A minibinder against a bacterial pseudouridine synthase

Our starting design is a helical minibinder of 70 residues that lies against a patch of loops and helices on its target, a pseudouridine synthase from a Gammaproteobacteria bacterium. None of these binders has been made or tested; every structure and binding effect is a prediction.

The target sequence, possibly one domain of the enzyme: MKTVLIEQITQEINALASALSCQGLWTQATPSAQQLASREPFCIDTMTFEQWLQWVFIPQLSDLLKQPSFNGLPNHSDIHPIADYLLAAYPQDTQAITATIKKIDELLNQFTPTAETNA

The starting binder: GFEELFEEFRRNYKDEEKLQESARAFARYVREQGMTLNSLASRLMVKAREDPELPEGVKRLLRAVRELLQ

The binder's third helix runs across the target's Pro41, Phe42, Asp78, Pro81, Ile82 and Tyr85. The loop leading into that helix meets target residues Pro74 to His76, and the fourth helix reaches the target's Arg39 and Glu40. Each trial makes a substitution in the best design so far, which we call the reference.

Trial 1. Val58Ile is a probable wash for binding. Neither side chain, in the binder's fourth helix, keeps a steady contact with the target. Elsewhere, binder Met45 trades target Ile44 for Tyr85, and binder Arg49 finds a salt bridge to target Asp84, with no evident net benefit. We keep valine.

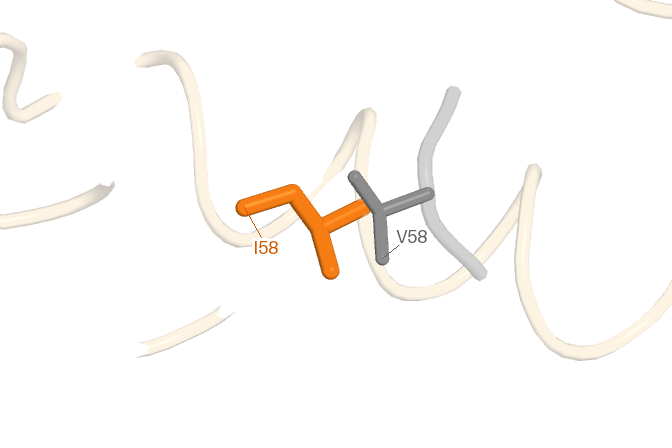
Val58Ile, with the old side chain gray and the new one orange; target residues, blue in these close-ups, are too distant to appear here. These views use one predicted model apiece and draw its polar contacts as dashes; a bond that most other predictions lack is treated as absent in the text.

Trial 2. Asn38Met places the binder below the reference in predicted binding. Near the start of the third helix, the asparagine rests on target Pro41 and Phe42 and hydrogen-bonds to the Phe42 backbone. With methionine, the binder has no reliable placement. A longer, nonpolar side chain may suit this spot poorly, and we retain asparagine.

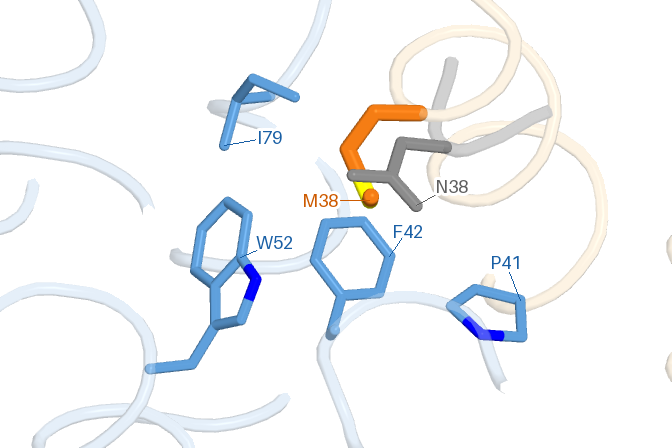
Asn38Met beside target Pro41, Phe42, Trp52 and Ile79.

Trial 3. The binder carrying Ser42Leu is predicted to underperform the reference by a wide margin. This serine, in the third helix, nestles among target Phe42, Asp78 and Ile82, hydrogen-bonding to the backbone of the last two. The variant cannot be positioned with confidence. Leucine has no hydroxyl and probably needs more room than the site offers, so serine stays.

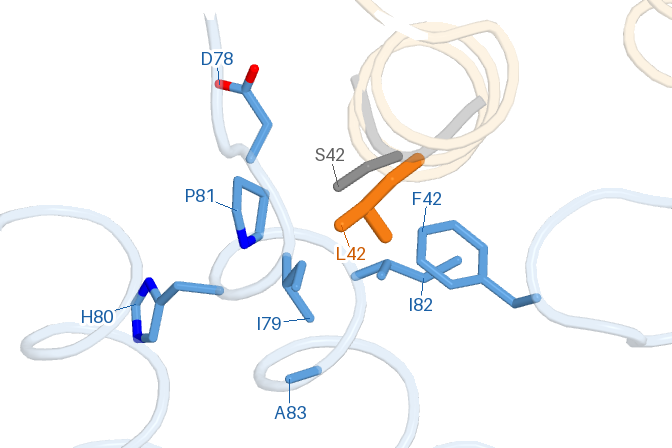
Ser42Leu laid onto the earlier pose, among target Phe42 and Asp78 to Ala83.

Trial 4. Met45Tyr brings no real departure from the reference in predicted affinity. The ring lies against target Ile44 and Ile82, as methionine does, so this third-helix position seems to accept another large side chain. Hydrogen bonds to the target from binder residues 33, 38 and 39 disappear without an evident cost. Methionine remains.

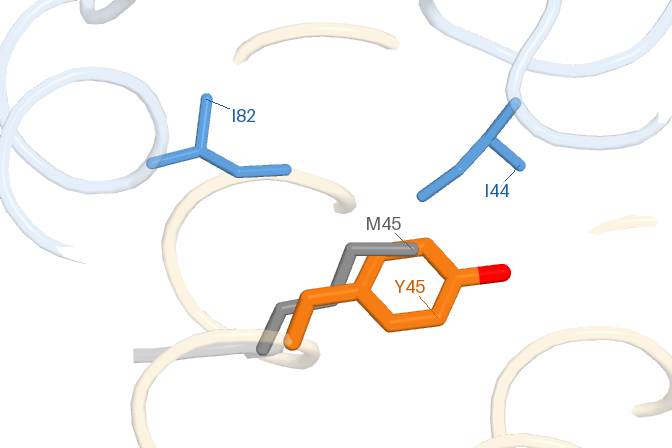
Met45Tyr against target Ile44 and Ile82.

Trial 5. Under Ser42Met, predicted binding is far worse. We again give up the serine's hydrogen bonds to the backbone of target Asp78 and Ile82, and again no dependable arrangement emerges. Methionine is unbranched and more flexible than leucine, so flexibility apparently cannot make up for extra bulk and a missing hydroxyl. We discard it.

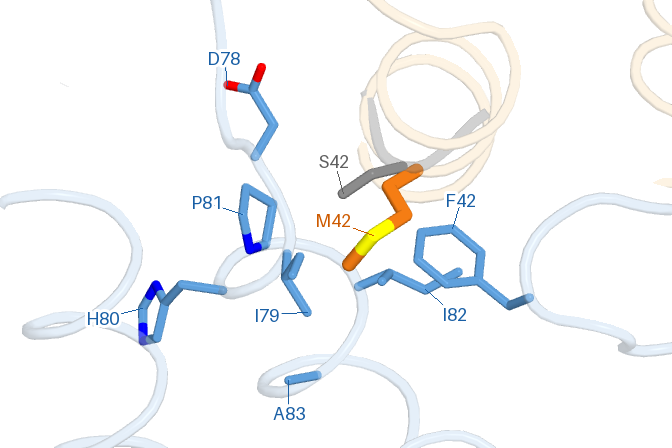
Ser42Met superimposed on the earlier pose, with target Phe42 and Asp78 to Ala83.

Trial 6. Compared with the reference, Arg43Tyr shows a predicted loss of affinity. The arginine extends from the third helix to form a salt bridge with target Asp78. Tyrosine is neutral and cannot make that ion pair, which may be why the binder's position becomes uncertain. Arginine stays.

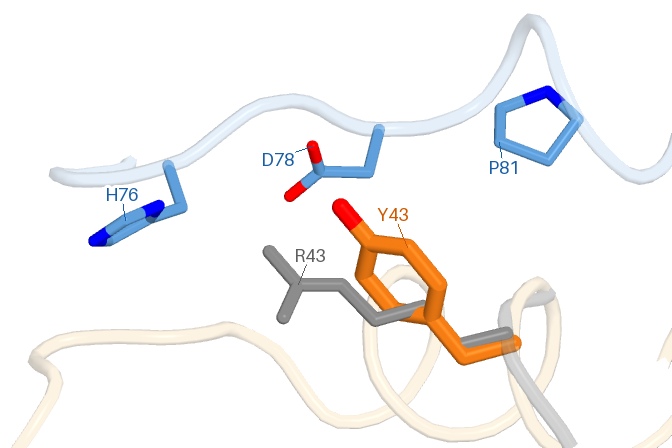
Arg43Tyr near target His76, Asp78 and Pro81.

Trial 7. Met35Ser is a probable improvement in binding, and a large one. In the loop before the third helix, methionine simply leans on target His76; serine keeps that contact and adds a hydrogen bond. Binder Gly34 and Ser39 gain hydrogen bonds to the backbone of target His76 and Asp78, respectively, and binder Ala41 meets target Phe42. In exchange, binder Gln33 loses its bond to His76, and binder Leu37 and Asn38 leave target Pro41. The small polar residue seems to let the loop seat more snugly. This design becomes the reference.

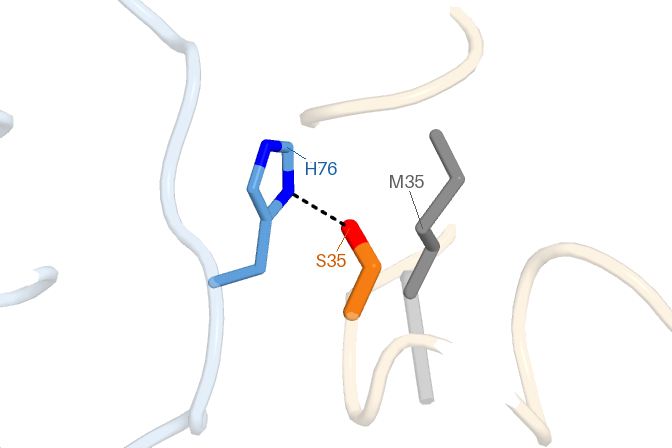
Met35Ser next to target His76.

Trial 8. Arg49Gln falls far below the new reference in predicted binding. Arginine, late in the third helix, lies against target Tyr85. Glutamine turns up instead at target His76 and Asp78, making a backbone hydrogen bond to the histidine, which suggests the binder has shifted. Binder Ser35 loses its hydrogen bond, and binder Ala41 and Met45 leave target Phe42. A shorter, neutral side chain may fail to hold this end of the helix, so we keep arginine.

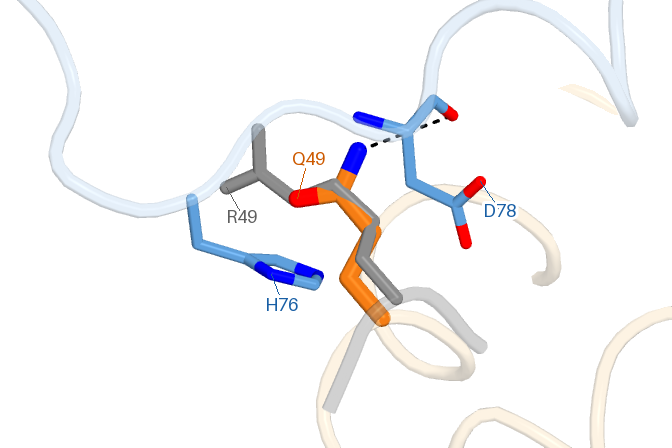
Arg49Gln with target His76 and Asp78, the old binder laid onto the new pose.

Trial 9. Arg43Tyr, now made alongside Ser35, is expected to bind far less well than the reference. This time we can see its contacts: tyrosine touches target Asp78 and Pro81 and hydrogen-bonds to Asp78. The arginine's salt bridge is gone, as is one between binder Glu67 and target Arg39. A neutral hydrogen bond appears to be a poor replacement for the charge pair, and arginine again stays.

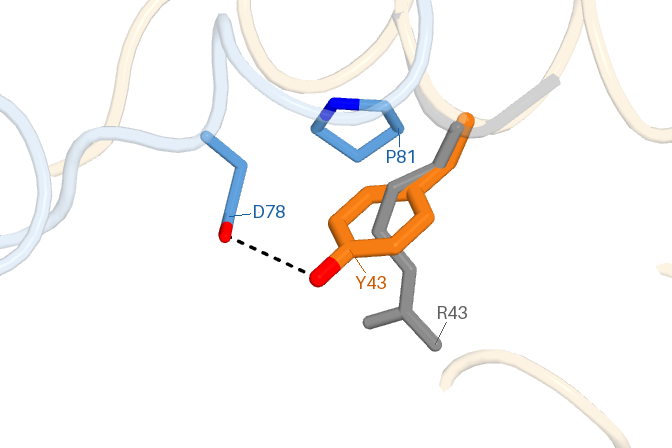
Arg43Tyr against target Asp78 and Pro81.

Trial 10. With Arg63Lys, predicted affinity stays about where it is. Arginine in the fourth helix forms a salt bridge with target Glu40, while lysine holds no lasting contact. That bridge seems dispensable, perhaps because water competes for such pairs at the edge of an interface. The reference stands.

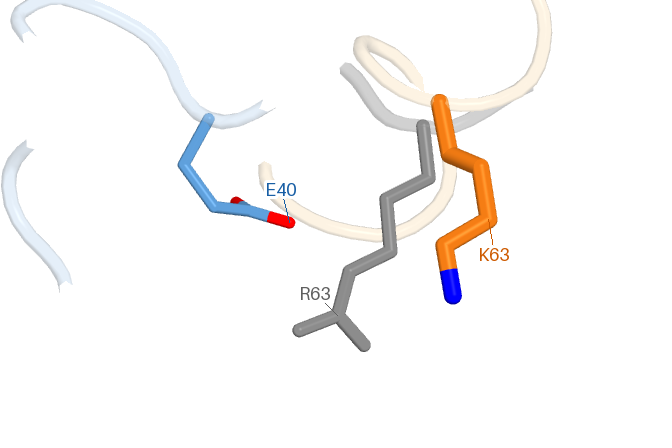
Arg63Lys near target Glu40.

Trial 11. Under Ser42Asn, the binder is expected to bind far more weakly. Serine sits on target Ile82 and bonds to the backbone there and at Asp78; asparagine leaves no trustworthy pose. Since an amide can form hydrogen bonds, polarity alone is apparently insufficient. Leucine, methionine and asparagine are all larger than serine, which points to a lack of space. Serine is retained.

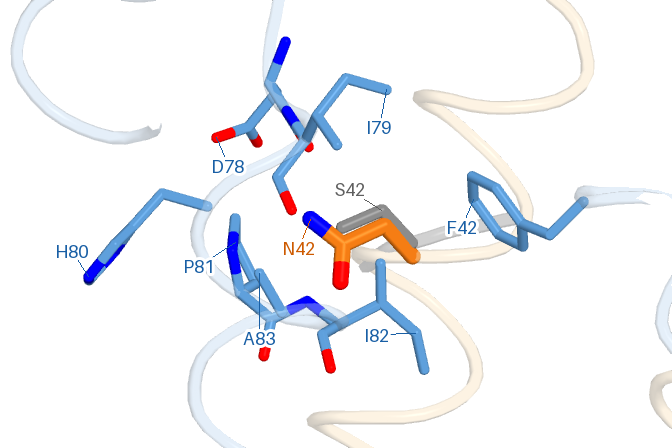
Ser42Asn laid onto the earlier pose, surrounded by target Phe42 and Asp78 to Ala83.

Trial 12. Relative to the reference, Asn38Asp shows a predicted gain in affinity. Aspartate still rests on target Phe42 but lacks the asparagine's hydrogen bond to its backbone, and the bridge from binder Glu67 to target Arg39 also drops away. These contacts do not explain the gain. One possibility is that aspartate, which unlike methionine preserves the short polar shape, steadies the start of the helix, where negative charge is generally favorable. We carry Asp38 forward with Ser35 as the reference.

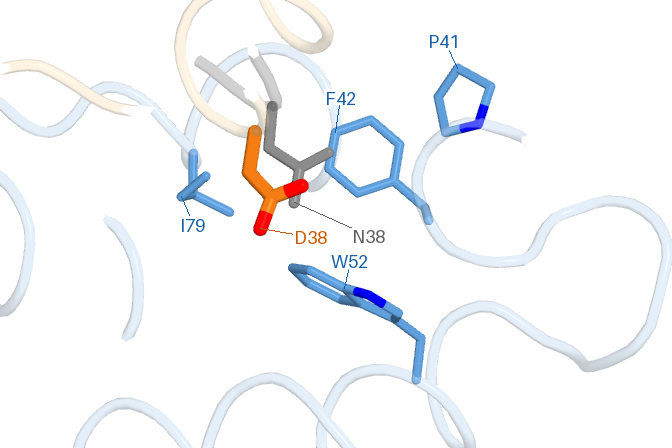
Asn38Asp beside target Pro41, Phe42, Trp52 and Ile79.

Trial 13. Arg49Lys probably makes little difference to binding. Lysine lies against target Tyr85 just as arginine does. Both offer a long, flexible chain with a positive tip, a reasonable partner for an aromatic ring, and glutamine lacks that reach and charge. With nothing gained, arginine remains.

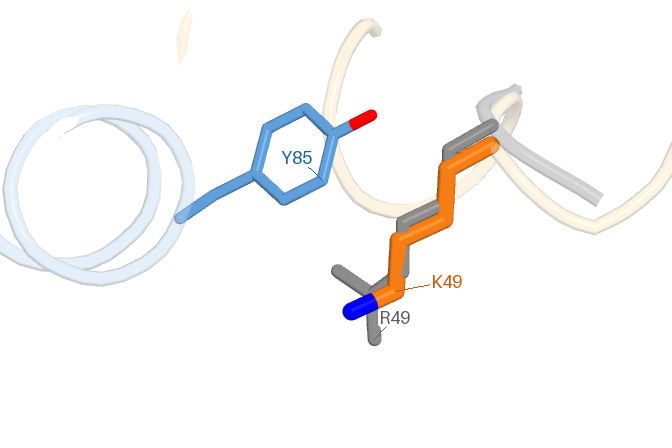
Arg49Lys against target Tyr85.

Trial 14. Arg49Trp comes in below the reference for predicted binding. Tryptophan keeps the contact with target Tyr85 and adds Ile82, but binder Val46 loses its own contact with Tyr85. The rigid ring may crowd that neighbor, and it also removes the charge. Taken together, the variants here suggest a preference for a slender, positive side chain, so we keep arginine.

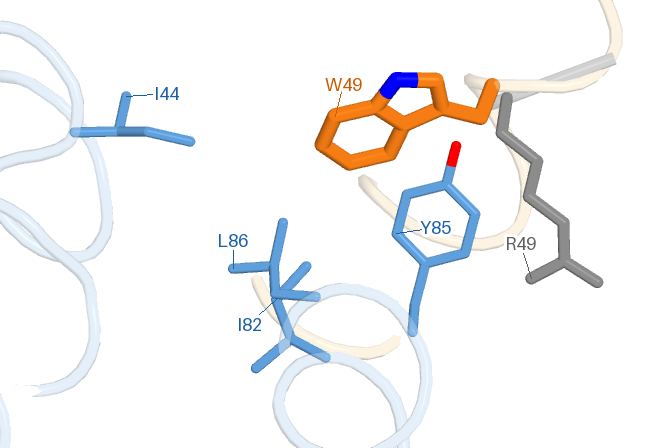
Arg49Trp among target Ile44, Ile82, Tyr85 and Leu86.

Trial 15. The binder with Ala41Trp is predicted to fall far short of the reference. Alanine, in the third helix, fits against target Pro41 and Phe42; tryptophan touches both and reaches Ile82. Binder Asp38 and Ser42 gain contacts with target Phe42, and binder Arg66 bridges to target Glu40. However, binder Met45 loses Pro41, Phe42 and Ile82, the very target residues the ring now touches. Tryptophan seems to displace a better-fitting neighbor, and alanine stays.

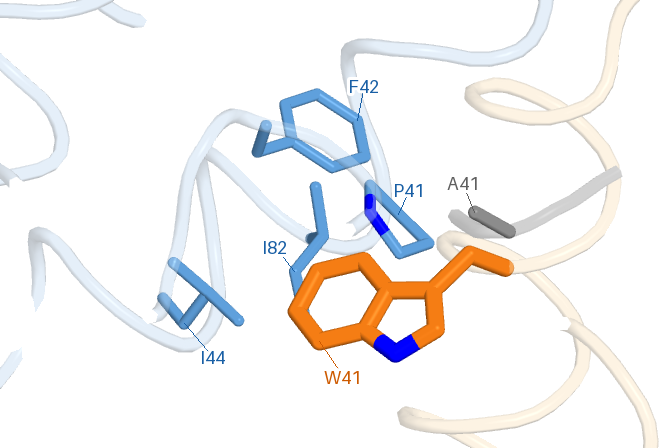
Ala41Trp with target Pro41, Phe42, Ile44 and Ile82.

Trial 16. Arg66Glu brings a steep decline in predicted affinity. The arginine, in the fourth helix, only grazes target Arg39 and Glu40. Glutamate makes no steady contact, and the binder adopts a different pose. So faint a starting contact hardly explains the drop, although reversing the charge near target Glu40 may upset the local electrostatic balance. We retain arginine.

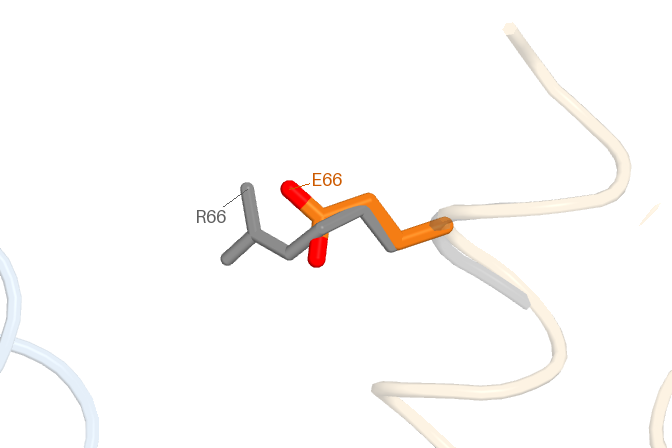
Arg66Glu, with the old binder laid onto the new pose and no target residue near enough to draw.

Trial 17. Under Lys59Gly, predicted binding is essentially unaffected. This fourth-helix lysine just brushes target Glu40, and glycine has no persistent contact. The side chain appears to contribute little in this design. Glycine, which generally weakens helices, offers no advantage, and lysine stays.

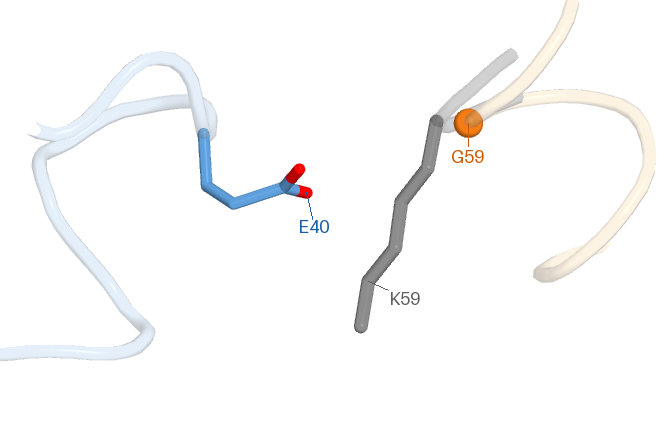
Lys59Gly near target Glu40.

Trial 18. Against the reference, Leu62Tyr shows a predicted rise in affinity. Leucine scarcely reaches target Pro41 from the fourth helix, whereas tyrosine lies across target Arg39, Glu40 and Pro41. The salt bridge from binder Glu67 to target Arg39 also returns. The longer aromatic side chain probably fills a gap, offering a flat face to the proline and a hydroxyl compatible with the charged surroundings. We adopt it.

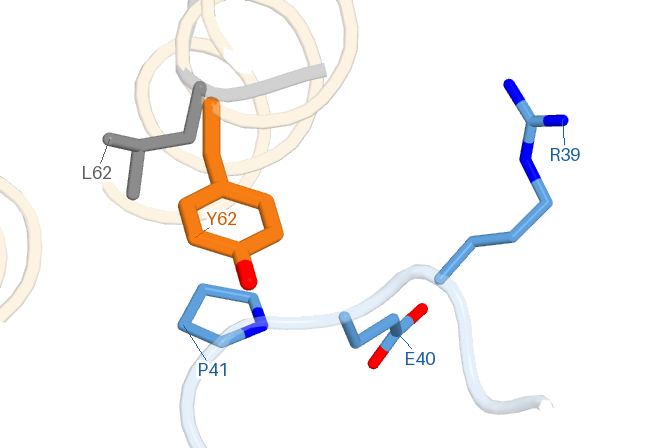
Leu62Tyr against target Arg39, Glu40 and Pro41.

The best design overall carries Met35Ser/Asn38Asp/Leu62Tyr. It is predicted to bind far better than the starting design, and its interface is modelled with confidence.

The final sequence: GFEELFEEFRRNYKDEEKLQESARAFARYVREQGSTLDSLASRLMVKAREDPELPEGVKRLYRAVRELLQ

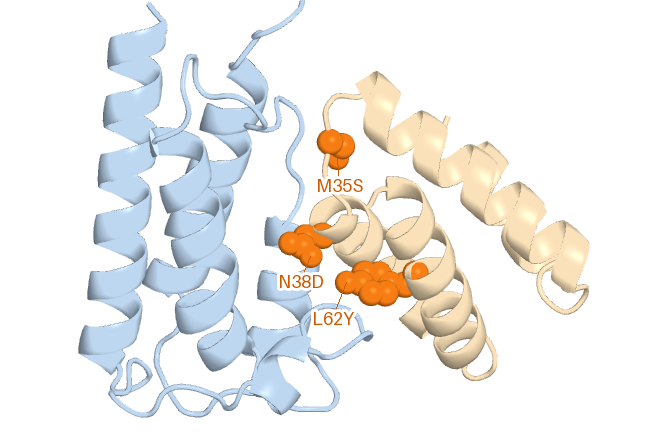
The whole final complex, with the target pale blue, the binder pale orange and the substituted side chains as orange spheres.

So what does this target want? Along its loop at Asn75 and His76, the predictions favor a binder that hydrogen-bonds through the Gly34 backbone and a small polar side chain, Ser35. On the binder's third helix, they favor aspartate at 38, against target Phe42 and Trp52, and small residues in the middle: alanine at 41 and serine at 42, which reaches the backbone of target Asp78 and Ile82. Binder Met45 and Val46 supply hydrophobic packing around target Ile82, with tyrosine tolerated at 45 in the starting design. Positive charge is preferred at binder position 43, opposite target Asp78, and at 49, where arginine or lysine lies on target Tyr85.

On the fourth helix, the predictions favor tyrosine at 62 to cover target Arg39 to Pro41, and arginine over glutamate at 66. Binder positions 58, 59 and 63 tolerate the substitutions tried, although Lys59 does pair with target Glu40 in the final model. The changes to avoid, by these predictions, are added bulk at 41 or 42, methionine at 38, loss of the positive charge at 43 or 49, and charge reversal at 66.